Side-chain swaps in an antibody Fv against a DprA winged helix domain

The target, from a DprA winged helix domain-containing protein of Nitrospirota, has the sequence: MTRHAAAKLLAIVQERRQIQLEELLSSLPELTWNQVFSLVDELSRRDVIHVQRRGFDYELRVASLPP

The starting antibody Fv is: VH: EVQLVESGGGLVQPGGSLRLSCAASGFTFRHYPMNWVRQAPGKGLEWVGEISIKKRGYTTHYAESVKGRFTISRDDSKNSLYLQMNSLKTEDTAVYYCARLERGGDLFFPYDDKDVPWGQGTTVTVSS VL: DIVMTQTPLSLSVTPGQPASISCKSSQSLYLRLFGNFLNWVLQKPGQSPQRLIYEVSKRDSGVPDRFSGSGSGTDFTLKISRVEAEDVGVYYCMQLLNPPTFGQGTKLEIK

The predicted pose of the binder on its target:
């Protein structure tokens, strides 16, 4: 995945402070679902974002941000 | 009954154009990205491209071998998927399938979703 | 693109005997949050492809339990515990991590 796509994804999560994965997908129409899943997984693995399962969706927020 | 039905194949000369259609029924077509996959005679399966849903702007993605020559579109009111093929080459000769390609167990649809069968395909022959 | 490599490319099996098909990807198909992006597809003679196994090991409805999938990351296996005549066709592994790509196919024939 390109550095530009990862940066854009992270900027959206930062701006929203908290976003559902389904809404994030809608904000990145130039990417497929699986491309978004791959970026989210990578950023989570690197501890740049935190991902928590909420029912049938996932909630994303930047790492180390207070609630 | 869930089905996909392709049409519009035929014989065309190199450099020509052809438009394929795919009619969907039995599932909520507008909720799913749709794909074209092709199979050259005696060969394996090759992904051609996809189109996303309205909520995601109907964005398209293509295999490098067809980029710039093929255009995928859809009409959700008619439950139809289309493939416009321009500047056809002999290498494009294949059976073309429309398909709903997904890992299964869709993240946002929490049920054991039955696979949507691939269509029967439509044959495109590009020959002098 | 992610290259999918199947072995063997052809199998000839006596009915009732087991069969095993290997699929290896050039990159890991495992995402820690989402699992593996690997499906198996069967194309019977004269028919369209049909999904057989999704998410590595989950059988689609109507798929007999003699079919099983396993593996993770880069190495995946489809097994048929007792091959029947109706199992003939070409088996493809398919990755969905993007862009979708298929293995070369494994042709299963009855001896």
């Amino acid at each position: 995945m390109t550095r530009h796509a990862a940066a854009k994804l992270l900027a959206i999560v930062q701006e929203r402070r908290q976003i559902q994965l389904e809404e994030l997908l809608s904000s990145l129409p130039e990417l497929t679902w699986n491309q978004v899943f791959s970026l989210v997984d990578e950023l989570s693995r690197r501890d740049v974002i935190h991902v928590q399962r909420r029912g049938f969706d996932y909630e994303l927020r930047v790492a180390s941000l207070p609630p | 009954e869930v089905q996909l039905v392709e049409s519009g194949g035929g014989l065309v000369q190199p450099g020509g154009s052809l438009r394929l259609s795919c009619a969907a029924s039995g599932f909520t077509f507008r909720h799913y990205p749709m794909n074209w996959v092709r199979q050259a005679p005696g060969k394996g399966l090759e992904w051609v491209g996809e189109i996303s849903i309205k909520k995601r702007g109907y964005t398209t993605h293509y295999a490098e071998s067809v980029k710039g020559r093929f255009t995928i579109s859809r009409d959700d009111s008619k439950n139809s998927l289309y493939l416009q093929m321009n500047s056809l080459k002999t290498e494009d000769t294949a059976v073309y399938y429309c398909a709903r390609l997904e890992r299964g167990g869709d993240l946002f649809f929490p049920y054991d979703d039955k696979d949507v069968p691939w269509g029967q395909g439509t044959t495109v022959t590009v020959s002098s | 693109d992610i290259v999918m490599t199947q072995t063997p490319l052809s199998l000839s099996v006596t009915p009732g005997q087991p069969a095993s098909i290997s699929c290896k990807s050039s990159q890991s198909l495992y995402l820690r949050l989402f699992g593996n992006f690997l499906n198996w597809v069967l194309q019977k003679p004269g028919q369209s492809p049909q999904r057989l196994i999704y998410e590595v090991s989950k059988r689609d409805s109507g798929v007999p339990d003699r079919f099983s999938g396993s593996g993770s990351g880069t190495d995946f296996t489809l097994k048929i515990s007792r091959v029947e005549a109706e199992d003939v066709g070409v088996y493809y592994c398919m990755q969905l991590l993007n862009p979708p790509t298929f293995g070369q196919g494994t042709k299963l024939e009855i001896k």

The site combines hydrophobic and aromatic target residues, including L21, L25, W33, F37, F56 and Y58, with polar ones such as E22, N34, D41 and R53, and takes in a loop running from L28 to T32. Binder residues always carry the prefix VH or VL, and unprefixed residues belong to the target. Numbering is sequential along each chain and follows no antibody scheme. All structures here are predicted, and every binding outcome is computed from them rather than measured. Each design is made from, and compared with, the best so far, called the incumbent.

The first design, VH F108R + VL F37Y, seems to diminish predicted affinity. In the starting Fv, VH F108 of CDR-H3 lies against L21, E22, L25, W33 and D57, while VL F37 of CDR-L1 meets target N34 and F37. The variant cannot be placed reliably. A charge on a largely hydrophobic patch is a plausible cost, but the swaps cannot be judged separately.

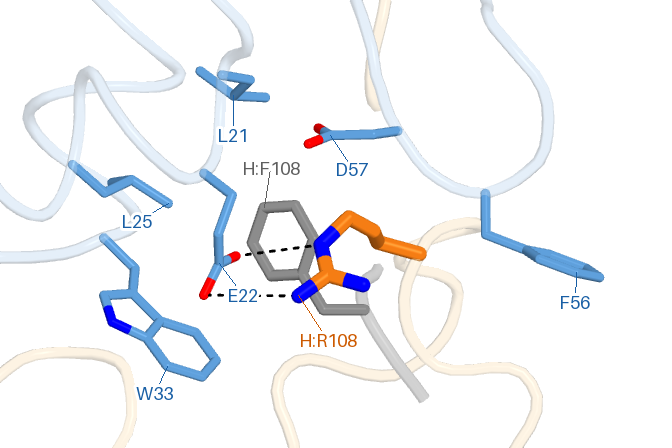
VH F108R near L21, E22, L25, W33, F56 and D57, with the old side chain gray, the new one orange and target residues blue. In every panel, a dashed line is a polar contact in that particular model; the discussion ignores those that don't recur across predictions.

Compared with the incumbent, the binder carrying VH S52D shows a gain in predicted affinity. The CDR-H2 serine has no steady contact, whereas aspartate hydrogen bonds to W33, probably by accepting from the indole NH. VH I53 also settles against W33, and VL L33 against D41. This design becomes the incumbent.

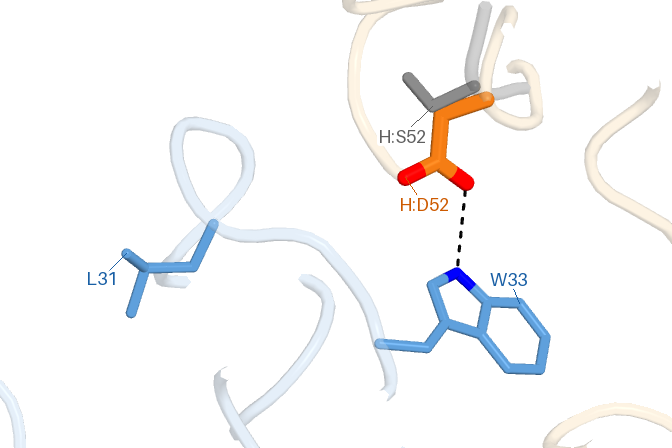
VH S52D beside target L31 and W33.

With VH L107V + VL F34V, modelled binding deteriorates sharply. VH L107 of CDR-H3 rests on target F37, and VL F34 of CDR-L1 covers that ring together with L21 and Y58. No dependable pose emerges for the variant. Valine is still hydrophobic, so the pair may simply lack the reach to fill this surface.

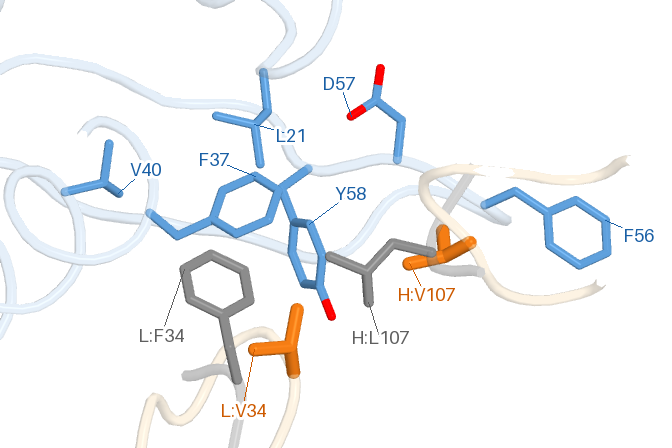
VH L107V + VL F34V among target L21, F37, V40, F56, D57 and Y58.

VL F37T alone seems to diminish predicted affinity greatly. In the incumbent this phenylalanine leans on N34, and with threonine the binding mode becomes uncertain. So modest a contact hardly explains the loss, and the ring may also support neighbouring binder loops.

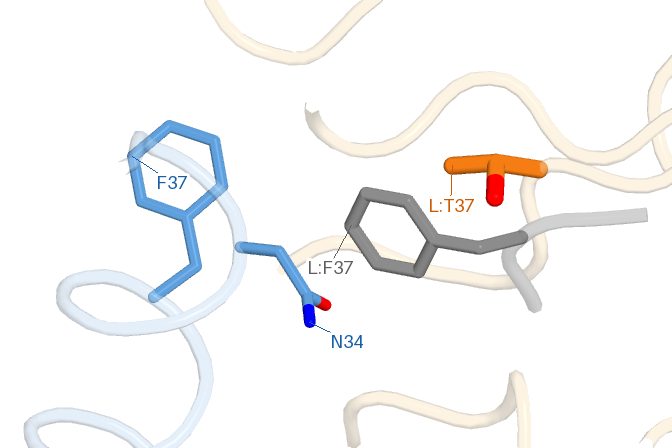
VL F37T beside target N34 and F37.

Relative to the incumbent, VH F109E + VH P110K shows a gain in computed affinity and is carried forward. In CDR-H3, VH F109 only grazes E22, and VH P110 touches F56. Both replacements lie against F56, and the lysine forms a salt bridge with E22. VH L107 additionally reaches L21 and D57, and the VL L97 backbone bonds to N34, although contacts from VH I53, VH T59 and VH H61 lapse. Charge pairing is an attractive explanation, but neither swap is isolated.

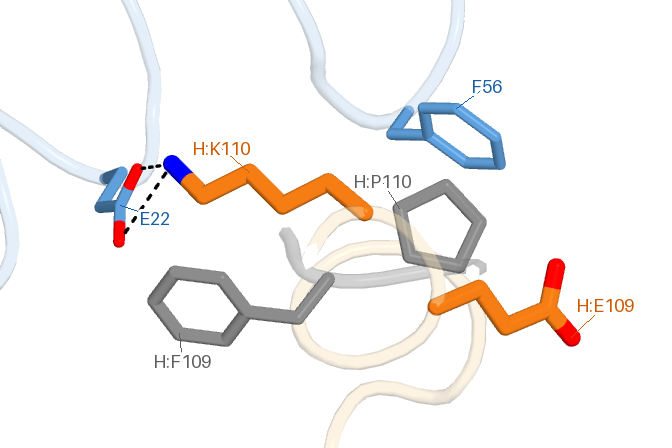
VH F109E + VH P110K near E22 and F56, with the old binder laid onto the new pose.

For VH R56L + VL L31H, predicted binding falls far below the incumbent's. VH R56 of CDR-H2 hydrogen bonds to the target backbone at L25, L28 and L31 while lying against L25, P29 and W33. VL L31 of CDR-L1 contacts target F37, S38 and D41. The variant has no trustworthy pose. A leucine side chain cannot donate the arginine's hydrogen bonds, though the more polar histidine may contribute too.

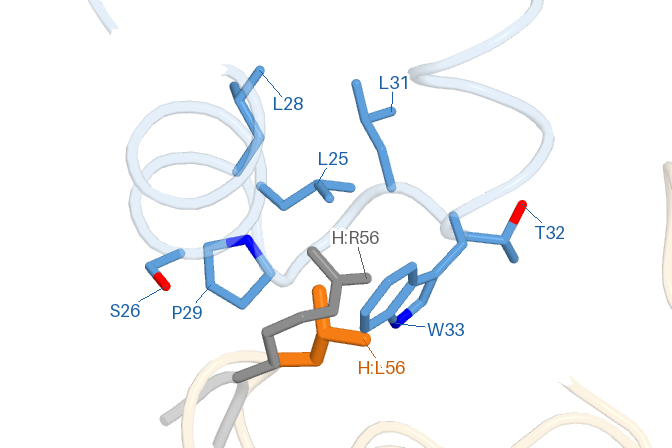
VH R56L near L25, S26, L28, P29, L31 and W33, with the variant laid onto the earlier design's pose.

VH R56T + VH D106R appears to weaken modelled affinity severely. Threonine touches L25 and S26 but makes none of the backbone bonds. In CDR-H3, VH D106 forms a salt bridge with R53, whereas the arginine replacing it finds no steady partner, as might be expected of like charges. New contacts from VH K55 to E22 and VH R103 to W33 evidently do not compensate.

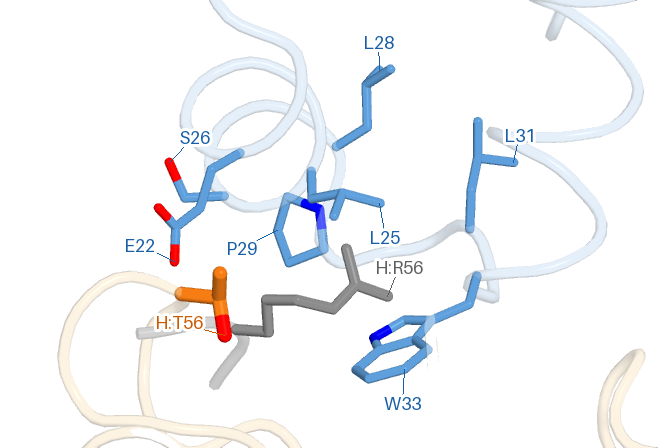
VH R56T among target E22, L25, S26, L28, P29, L31 and W33.

Against the incumbent, the binder with VH G104R + VL L31Y shows a large loss of predicted affinity. In CDR-H3, arginine rests on target F37, which the glycine only brushes. The tyrosine keeps the leucine's contacts with S38 and D41 but loses target F37, and the VL L97 bond to N34 disappears. The added bulk may disturb the fit around this helix.

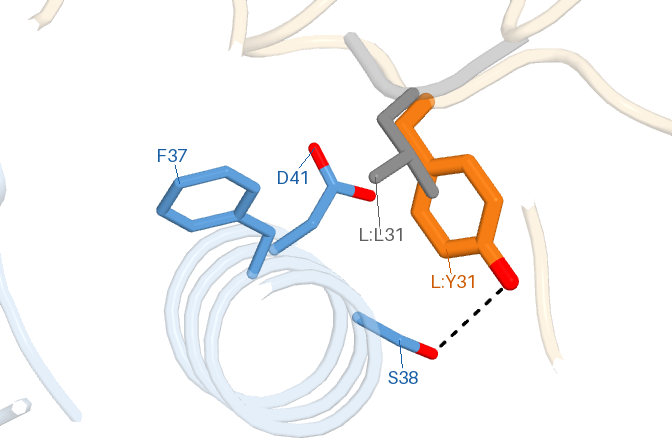
VL L31Y beside target F37, S38 and D41.

With VH D52V + VH R56L, computed binding deteriorates markedly. Valine gives up the hydrogen bond to W33, and leucine touches L25, S26 and W33 without bonding to the backbone. VH T59 also loses its bond to the P29 backbone, while VH K55 gains a salt bridge with E22. Hydrophobic contact seems a poor substitute for the hydrogen bonds of CDR-H2.

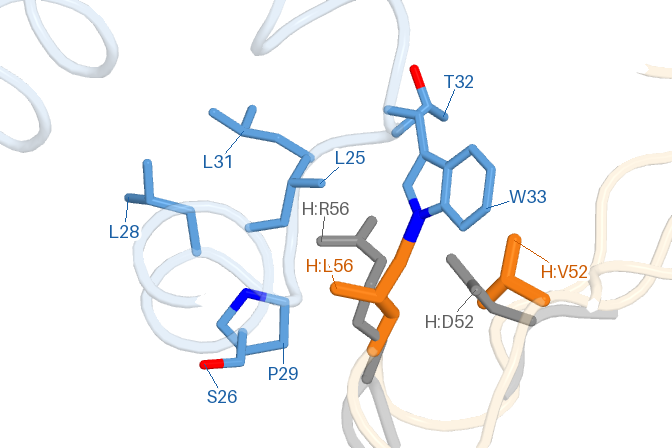
VH D52V + VH R56L near target L25, S26, L28, P29, L31 and W33.

VH R56F by itself seems to reduce predicted affinity greatly. The ring contacts E22, L25, S26 and W33, and VH K55 again pairs with E22, but the backbone bonds are gone. This design isolates the position and suggests that bulk is not enough. Like leucine and threonine, phenylalanine lacks the guanidinium group that can engage several backbone carbonyls at once.

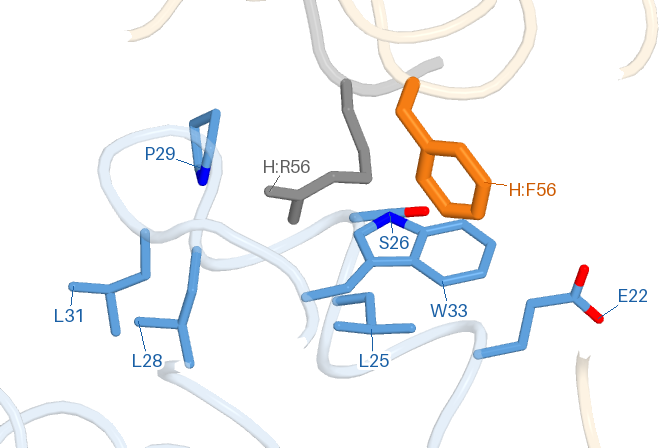
VH R56F among target E22, L25, S26, L28, P29, L31 and W33.

In comparison with the incumbent, VL R32E shows essentially no change in modelled affinity and is not retained. This CDR-L1 position keeps its backbone bond to D41 and its contact with R45, while losing a bond to the S44 backbone. Tolerance of a charge reversal suggests that the main chain matters more here than the side chain.

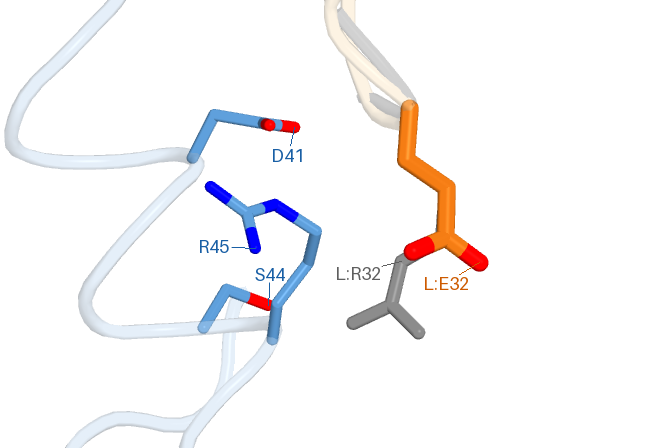
VL R32E beside D41, S44 and R45.

With VH D112G + VL P99D, predicted binding improves, giving a new incumbent. Neither residue at the CDR-H3 position has a steady target contact. In CDR-L3 the proline has none either, and the aspartate only skims N34. Elsewhere VL L33 gains S44 and VL N98 loses T32. These contacts do not explain the gain, which might reflect altered loop conformation.

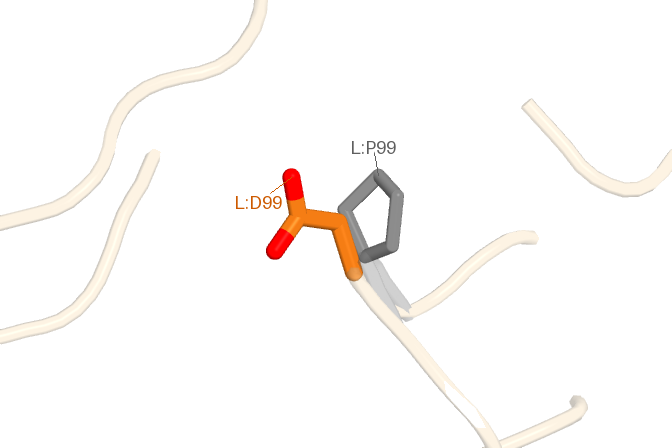
VL P99D, with no target residue close enough to be drawn.

VH G104F seems to leave predicted affinity intact, and the incumbent stands. The ring lies against target F37 and Y58, where glycine scarcely reaches the former. There appears to be room for a large side chain, but the extra contact brings no evident benefit.

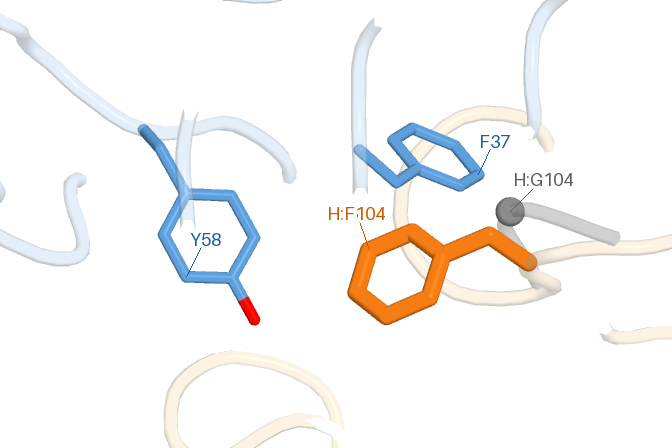
VH G104F beside target F37 and Y58.

Set against the incumbent, VH D52A + VH L107A shows a large loss of computed affinity. The aspartate's bond to W33 vanishes. VH L107 spans target L21, W33, F37 and D57, whereas its replacement touches only D57 and Y58. VH R56 also loses its hold on L28 and P29. Both swaps remove contacts with W33, so either could be responsible.

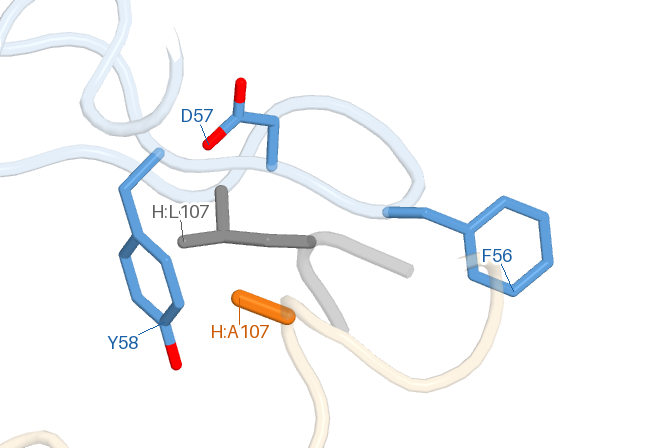
VH L107A near F56, D57 and Y58, with the old binder laid onto the new pose.

For VH L107N + VL F34I, modelled binding deteriorates steeply. The original residues meet over target L21 and F37, with VL F34 also covering V40 and Y58, and the variant cannot be positioned with confidence. A polar amide and a smaller, branched side chain probably match this hydrophobic patch poorly.

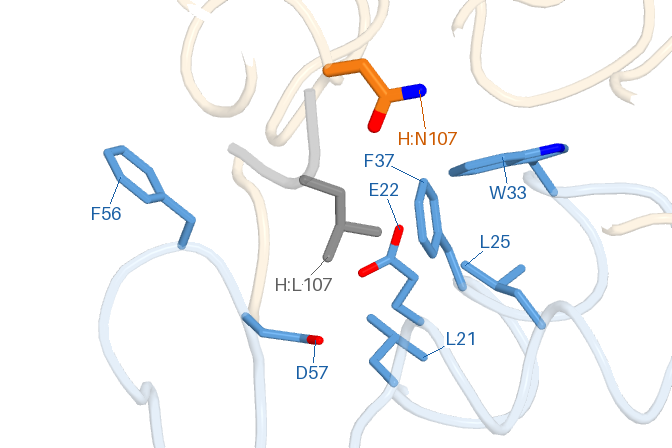
VH L107N near target L21, L25, W33, F37 and D57, with the variant laid onto the earlier design's pose.

VH L107F + VL L31F appears to lower predicted affinity greatly. The VH phenylalanine keeps W33 but trades target L21, F37 and D57 for E22 and L25. The VL phenylalanine retains the leucine's partners, yet VL R32 loses its bond to the S44 backbone and VL L33 its packing against D41 and S44. Larger rings may displace the loops even while making contacts of their own.

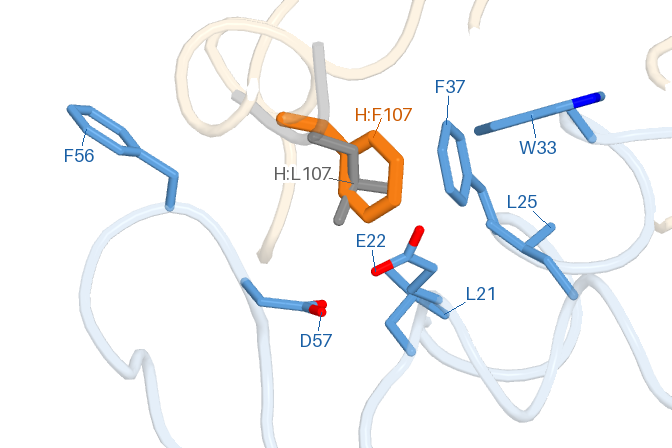
VH L107F among target L21, E22, L25, W33, F37, F56 and D57.

The best design overall carries VH S52D + VH F109E + VH P110K + VH D112G + VL P99D. Its interface is modelled with confidence, and it is predicted to bind far better than the starting Fv.

Its sequence is: VH: EVQLVESGGGLVQPGGSLRLSCAASGFTFRHYPMNWVRQAPGKGLEWVGEIDIKKRGYTTHYAESVKGRFTISRDDSKNSLYLQMNSLKTEDTAVYYCARLERGGDLFEKYGDKDVPWGQGTTVTVSS VL: DIVMTQTPLSLSVTPGQPASISCKSSQSLYLRLFGNFLNWVLQKPGQSPQRLIYEVSKRDSGVPDRFSGSGSGTDFTLKISRVEAEDVGVYYCMQLLNDPTFGQGTKLEIK

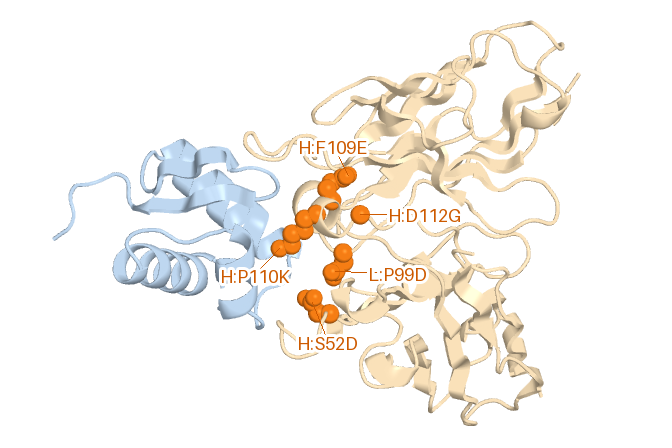
The whole final complex, with the target pale blue, the binder pale orange and side chains that differ from the start as orange spheres.

The predictions favor a binder that fits the hydrophobic patch around target L21, W33 and F37 closely and surrounds it with specific polar contacts. Single swaps give the clearest evidence, supporting aspartate at VH 52 to bond with W33, arginine at VH 56 to engage the backbone of L25, L28 and L31, and phenylalanine over threonine at VL 37. Paired swaps, with less certainty, support leucines at VH 107 and VL 31 and phenylalanine at VL 34 around target F37. They likewise support aspartate at VH 106 opposite R53, and glutamate and lysine at VH 109 and VH 110 against F56, with the lysine pairing with E22. VH G112 and VL D99 are favored together for reasons that remain unclear, while VL 32 tolerates glutamate and VH 104 phenylalanine. The predictions argue against trading the hydrogen bonds of CDR-H2 for hydrophobic bulk, placing arginine at VH 106 or VH 108, and making the central hydrophobic side chains smaller, larger or more polar.